A methionine flanked by prolines sits in a loop at the binding site of this target, a bacterial DUF6398 domain-containing protein. The binder is a nanobody of 113 residues.

Target sequence: MPKRSSSLQVPKEMQARFQEITHLTDTFSQQSLHEEYAQLCRELTATLCRKRPSPLARGKAPTWACGIIHALGMVNFLFDASQTPHIAASQIWEYFDLSSSTMQAKSKQIRDLLGMYPMDPDWSIPSMIDKNPLIWMLEVNGLIIDVRQAPREIQEAAFRQGLIPYIPDPDQ

Starting nanobody: DVQLVESGGGLVQPGGSLRLSCAASESPIRLVAVAWYRQGPGEQRELVAVITSDGSAQYADSVKGRFTISRDNAKNMVYLLMSNLRPEDTAVYYCNRPAGKPWGQGTQVTVSS

The predicted pose of the binder on its target:
């Protein structure tokens, strides 16, 4: 079963578009977020570029960049003041010189197309998922264990049964 | 796939109540945390509540004070008691592990007069 993909491959005809949009999301992420967001934005952009037809083939790059950032923010609770990082959604639409309604519509289009939802392991910040004990604690024969510390065979069995979202990296 | 089966949905009037059930299959490996999600018409799937095996619970702001998640470890069941239902609670409800995938079929809740 597939682990979360990190592919940045895009069709040849979309490569310029990919670079245009990811330049914008990289710049915003470096200024206001962090590198894990930048990487997820690149992965999301590449995934959209691979759609047939790609929604990114038309429309303005800043509008798509704004929507991509907001969609990932919704998955990762970016707009919840208890989270780190946290920004207001207005910081995104104002940076791109768009309205709130334009950002929210584009974000919803992206989230609907990809079936994104809160804590979706395909679009979650890897370090936040890796560190969340609610995801990795299992009960095995009455004993509560941390699967991240379990033998690889146990991790693989848990993944095959759908109990964990991916097999944890040993150097986490 | 985790074998979690949702049930208990139905048609209710605004202000009404329903109890949803989440049945886990027999297994020597069980989830410590179980979550309820919901997806309304044309809406994004959203997290509703989470419960751990010790009974600790967390809720989305939109349902705090109206919904109660509970757990019967002996029966391997998790429940969502929904009270004071509103039309915006209309959705397919799913139970899963936190950060869950894949999804079961869910159970439909419809709140209308």

All structures here are modelled, and every verdict on binding is a prediction drawn from them, not a measurement. Residues are numbered sequentially along each chain, without an antibody scheme. Mutations are always in the binder, and each variant is compared with the template, the best design so far.

True or false: compared with the starting template, A33I+R97I changes predicted binding very little. False; it deteriorates sharply. The binder's R97, in CDR3, hydrogen-bonds to the backbone of the target's G162 and lies against L163, I164 and P165, while A33 in CDR1 only grazes the target's L134. Isoleucine cannot make arginine's side-chain hydrogen bond and may crowd position 33, but the variant has no reliable placement, so neither explanation can be checked.

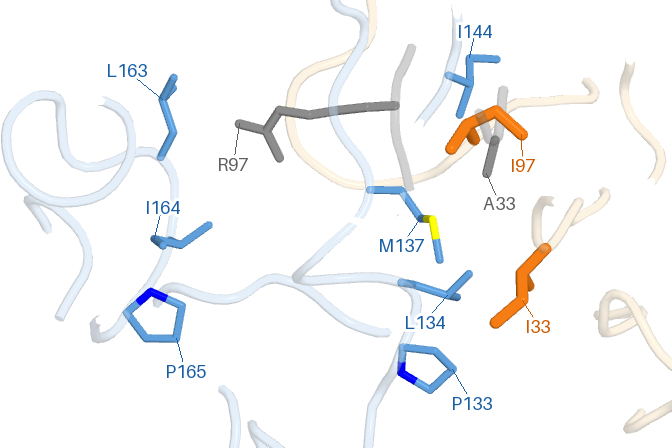
A33I+R97I near the target's L134, L163, I164 and P165, with old side chains gray, new ones orange and target residues blue. The close-ups each come from a single predicted structure, whose polar contacts are dashed; the text goes by what most predictions agree on, which may be fewer bonds.

Does L31F+A33P bring about stronger predicted binding than the template's? No, it weakens greatly. In CDR1, L31 rests on the target's L163. Phenylalanine needs more room, and proline at 33 restricts the backbone and removes an amide hydrogen. Either could disturb the loop, and the model cannot settle on a bound arrangement.

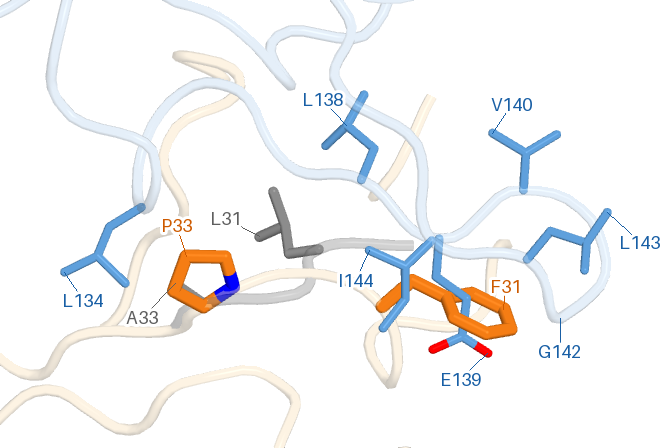
L31F+A33P, laid onto the template's pose, near the target's L134, L138 and V140.

What about A99Y+G100I: is the target predicted to be held more firmly? Yes, more firmly. In CDR3, A99 touches the target's M119 and I135. Tyrosine keeps both, reaches P121, S124 and I129, and forms a backbone-to-backbone hydrogen bond with M119. Position 100 trades glycine's backbone bond to the target's Y117 for isoleucine's contact with I164 and P165.

Nearby, the binder's Y37 gains a hydrogen bond to the target's P118 backbone, while P28 loses one to the target's N141. Covering more nonpolar surface probably explains the gain, though the credit cannot be divided. Both mutations enter the template.

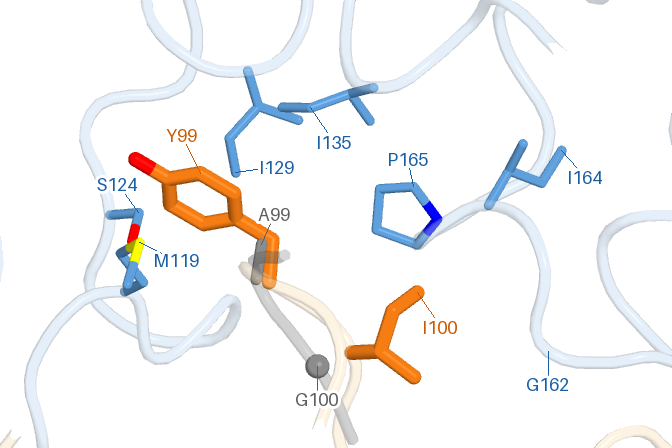
A99Y+G100I among the target's M119, S124, I129, I135, I164 and P165.

Is the binder predicted to bind better with K101Q? No, much worse. K101 in CDR3 lies against the target's P121 and D122 and forms a salt bridge with D122. Neutral glutamine keeps only the P121 contact, and the binder's V32 also slips off the target's L134. Since this mutation comes alone, it suggests that the positive charge matters beside this acidic loop.

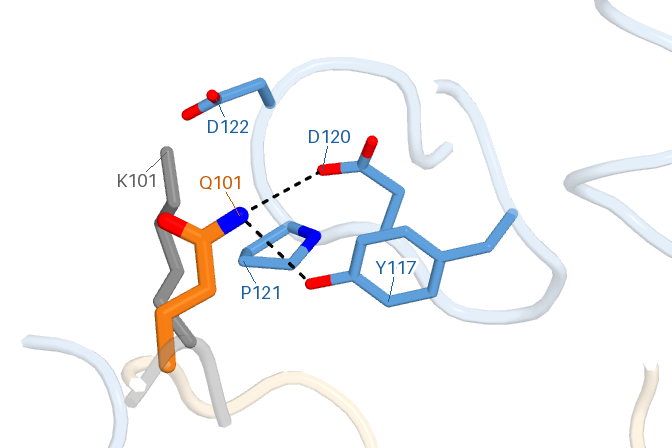
K101Q beside the target's D120, P121 and D122.

True or false: S27D+Y99D leaves predicted binding much as it is in the template. False; it falls steeply, and no dependable complex emerges. S27 in CDR1 merely brushes the target's Q161, whereas Y99 is well surrounded. Aspartate at 99 would replace the ring with a negative charge near the target's M119, I129 and I135, a likely penalty, although S27D may contribute.

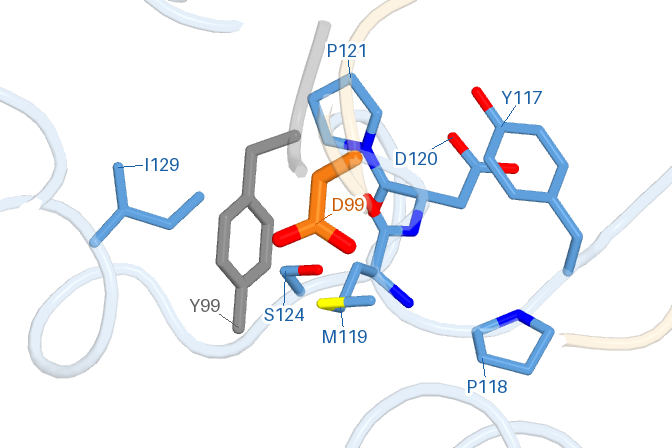
Y99D, laid onto the template's pose, near the target's M119, P121, S124 and I129.

Does R30K+Y99Q strengthen predicted binding? No, it weakens greatly. R30 in CDR1 meets the target's E139 through both a backbone hydrogen bond and a salt bridge. Lysine preserves the charge, while glutamine at 99 puts a polar amide in place of a ring among mostly nonpolar neighbours. That looks the harsher change, but the model gives no trustworthy pose to confirm it.

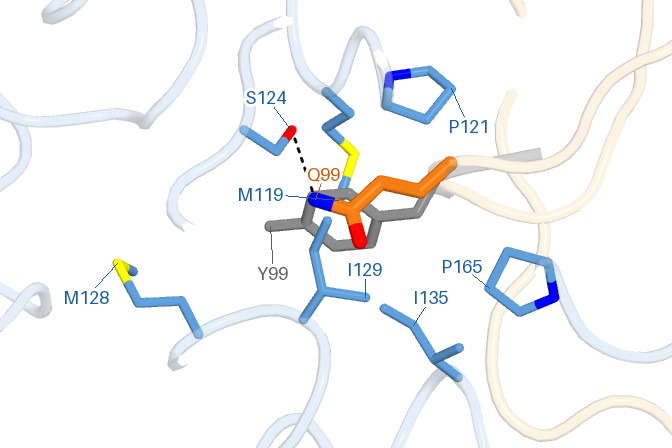
Y99Q among the target's M119, P121, I129 and I135.

Would Q58E+Y99A leave the target more firmly bound in the model? No, less firmly. Position 58, in CDR2, has no lasting target contact as either residue. Alanine at 99 retains only the target's I135 and loses the backbone bond to M119. The binder's K101 gains a salt bridge to the target's D120, but this apparently cannot make up for the missing ring.

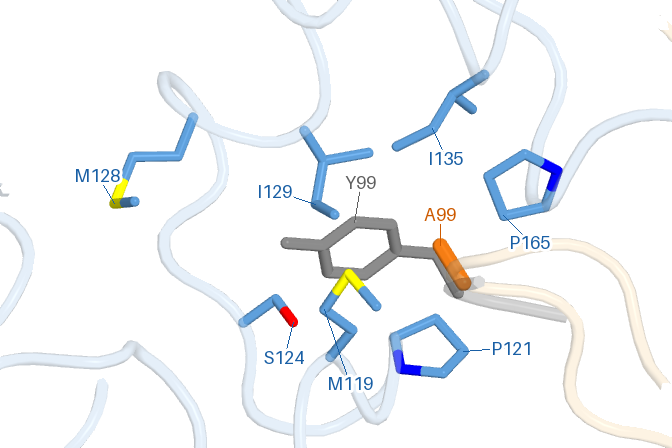
Y99A facing the target's M119, P121, S124, I129 and I135.

Is predicted binding better with I29T+Y99F? No, worse. I29 in CDR1 touches the target's L138, V140 and L163, and the smaller, more polar threonine loses V140. Phenylalanine at 99 keeps the backbone bond and most of tyrosine's neighbours, giving up the target's P121 while adding M128 and P165. The cost could come from thinner hydrophobic contact at 29, the missing hydroxyl at 99, or both.

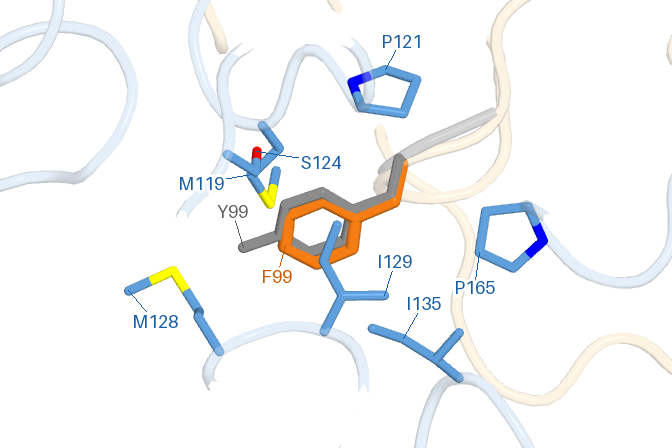
Y99F among the target's M119, S124, M128, I129, I135 and P165.

True or false: Y99F+I100G makes little difference to predicted binding. False; it deteriorates badly. Here F99 loses both the target's P121 and the backbone bond to M119. Glycine at 100 gives up the target's I164 and P165 and only skims Y117 and P121. Removing isoleucine may also loosen CDR3 around the ring, but the two effects are not separated.

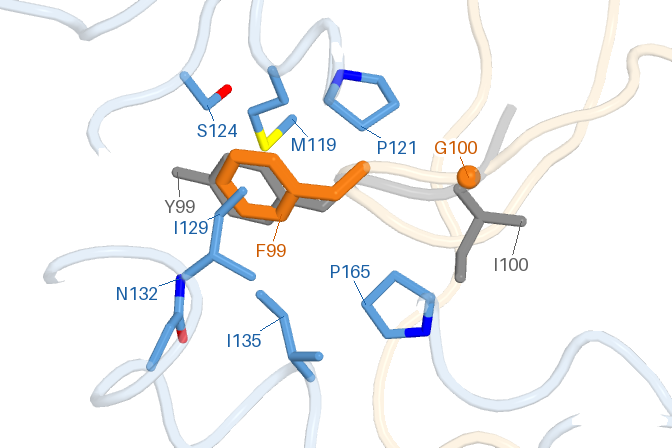
Y99F+I100G near the target's M119, P121, I129, I135 and P165.

Does R30K+P98L bring about stronger predicted binding than the template's? Yes, stronger binding is expected. K30 keeps the backbone bond and contact with the target's E139, though not the salt bridge. In CDR3, leucine at 98 adds the target's I135 to proline's contact with M119. The binder's K101 gains a salt bridge to the target's D120, while Y99 loses its backbone bond.

The extra hydrophobic contact is a plausible cause, though not an isolated one. Since K30 is tolerated here, Y99Q becomes the likelier source of the earlier R30K+Y99Q loss. R30K and P98L both join the template.

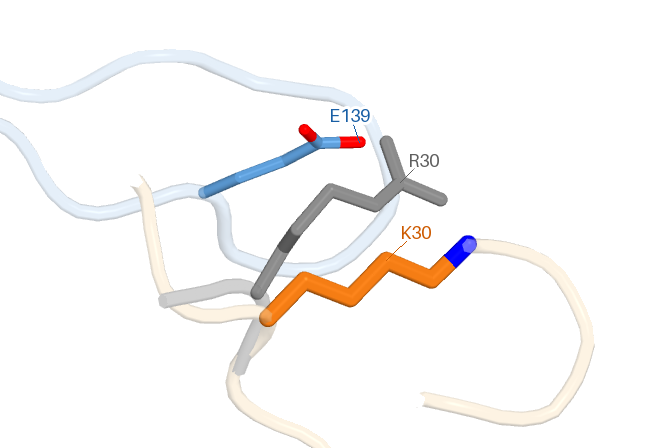
R30K beside the target's E139.

Does Y99G leave the target bound more firmly in the model than the template does? No, far less firmly. Y99 now spans the target's M119, P121, S124, I129, I135 and P165. Glycine removes the whole side chain and frees the backbone, and the binder no longer finds a credible position. This lone mutation supports the view that the tyrosine anchors CDR3.

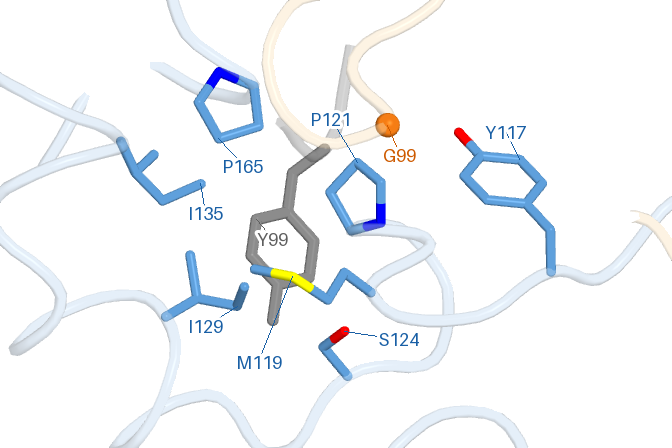
Y99G facing the target's M119, P121, S124, I129, I135 and P165.

Is the binder predicted to do better with V32L+L98H? No, much worse. V32 in CDR1 sits against the target's M137 and L138, and L98 against M119 and I135. A longer side chain at 32 might not fit, and histidine's polar ring may suit those greasy neighbours of 98 poorly. With the pose uncertain, both remain guesses.

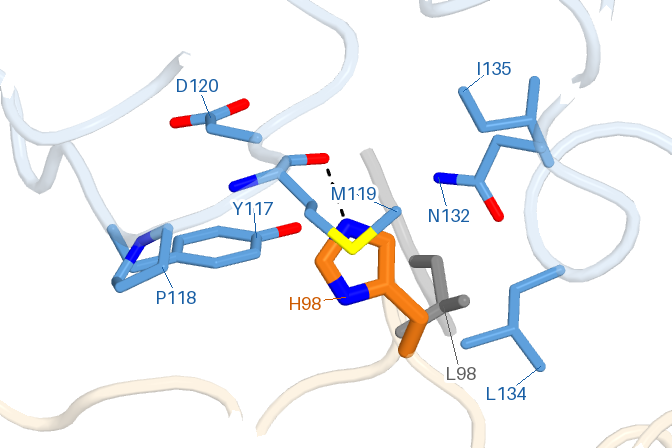
L98H near the target's M119, L134 and I135.

True or false: L98P+Y99A hardly alters predicted binding. False; it drops a long way. These mutations restore the starting residues. P98 touches only the target's M119 and A99 only I135, and the binder's T52 in CDR2 loses the target's L134. Small gains elsewhere apparently cannot offset shrinking two neighbouring side chains on the same hydrophobic patch.

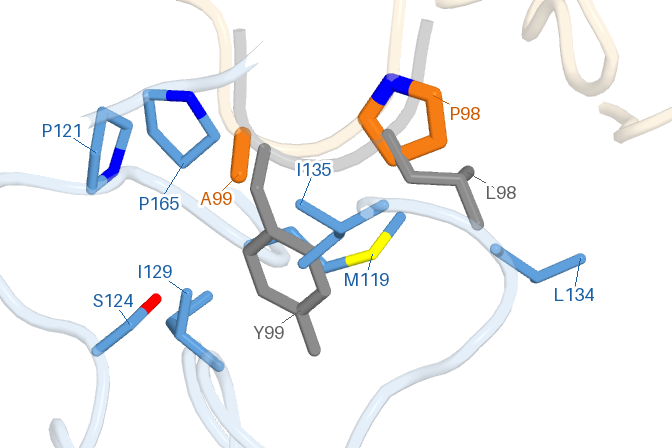
L98P+Y99A near the target's M119, I129, L134 and I135.

Does I29W bring about stronger predicted binding? Yes, it does. In this template, I29 touches the target's V140 and L163. Tryptophan keeps both and extends to L138 and A158, its broad ring probably bridging the nonpolar surface between a strand and a helix. The binder's D1 and Y37 also gain contact with the target's Q161 and P118, respectively, while K101 loses its bridge to D120. I29W earns the credit alone and passes into the template.

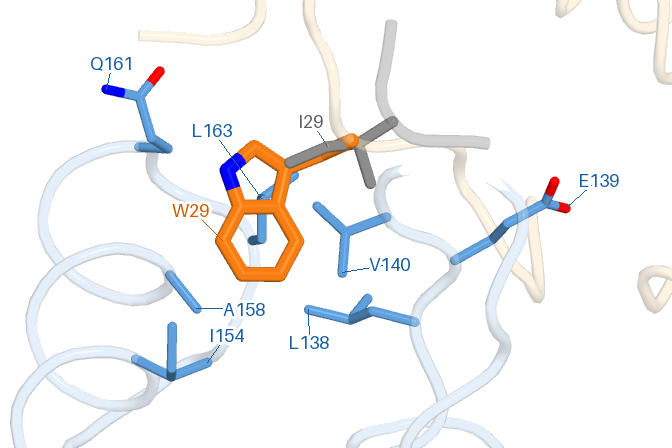
I29W among the target's L138, V140, A158 and L163.

And L98N: is the target expected to be held more firmly? No, far less firmly, and the modelled placement becomes unreliable. L98 now nestles among the target's M119, L134 and I135. Asparagine is close to leucine in size, but its amide needs hydrogen-bond partners that these side chains scarcely offer. Together with the histidine and proline variants, this points to a preference for a sizeable nonpolar residue.

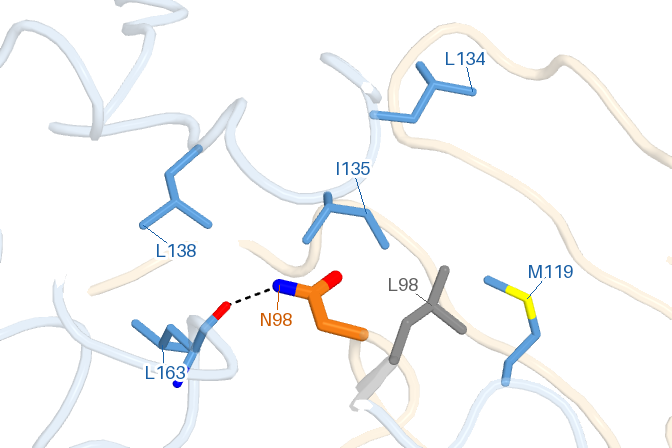
L98N beside the target's M119, L134 and I135.

Is predicted binding better with W29I+I100G? No, worse. Isoleucine at 29 keeps the target's L138, V140 and L163 but does not reach A158. Glycine at 100 regains its backbone bond to the target's Y117 at the expense of I164 and P165, and the binder's V2 loses its hold on Q161 and L163. Undoing I29W probably explains some of the decline, so glycine's share is unclear.

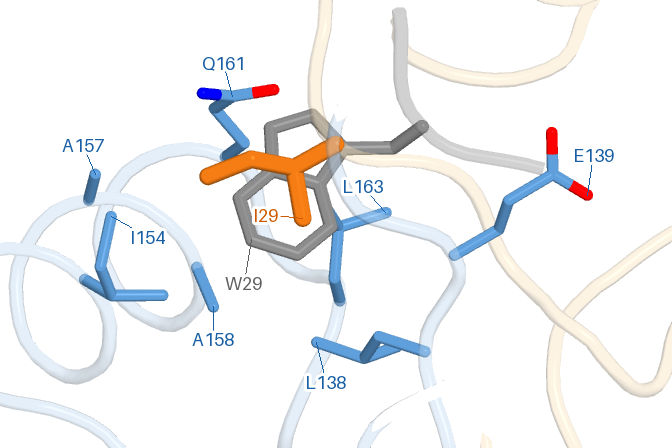
W29I near the target's L138, A158 and L163.

True or false: compared with the template, Y99P changes predicted binding very little. False; it deteriorates severely, with no convincing bound pose. Proline is too short to cover tyrosine's patch, from the target's M119 and P121 to I129 and I135, and its constrained backbone may also reshape CDR3.

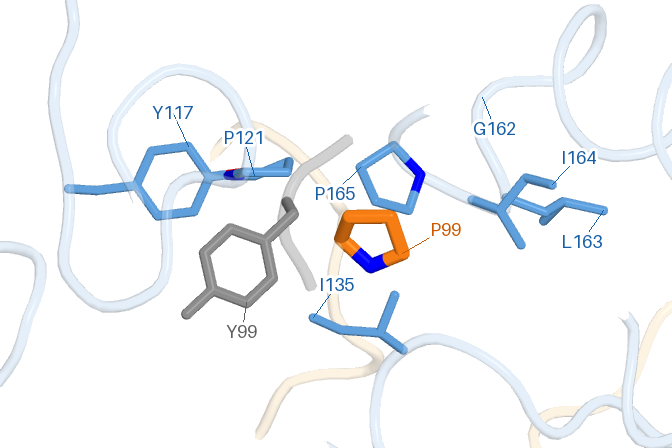
Y99P near the target's P121, I135, I164 and P165.

The best design overall carries I29W+R30K+P98L+A99Y+G100I. It has a confidently modelled interface and is predicted to bind far better than the starting nanobody.

Final nanobody: DVQLVESGGGLVQPGGSLRLSCAASESPWKLVAVAWYRQGPGEQRELVAVITSDGSAQYADSVKGRFTISRDNAKNMVYLLMSNLRPEDTAVYYCNRLYIKPWGQGTQVTVSS

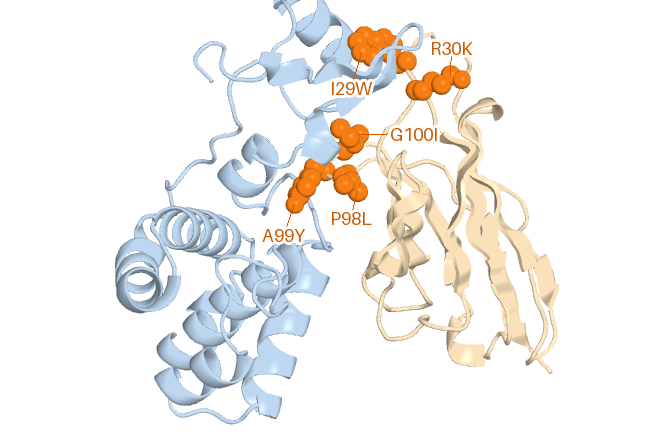
The final complex, with the target pale blue, the binder pale orange and side chains that differ from the start shown as orange spheres.

For this target, the predictions favor large, mostly nonpolar side chains, with CDR3 at the centre. They favor leucine at binder position 98 against the target's M119, L134 and I135, and tyrosine at 99 across M119, P121, S124, I129 and I135. Isoleucine at 100 covers the target's I164 and P165, although its benefit is never isolated. In CDR1, tryptophan at 29 is preferred over the target's L138, V140, A158 and L163.

Polar contacts border these patches. The models favor a positive charge at binder position 101, facing the target's D122. The best design also keeps R97's hydrogen bond to the target's G162 backbone and position 30's backbone bond to E139, where a salt bridge appears dispensable.

The predictions argue against asparagine at 98, glycine or proline at 99, and a neutral glutamine at 101. With less certainty, because those mutations come in pairs, they also discourage other small, polar or charged residues at 98 and 99, glycine at 100, threonine at 29, and added bulk or proline at 31 to 33.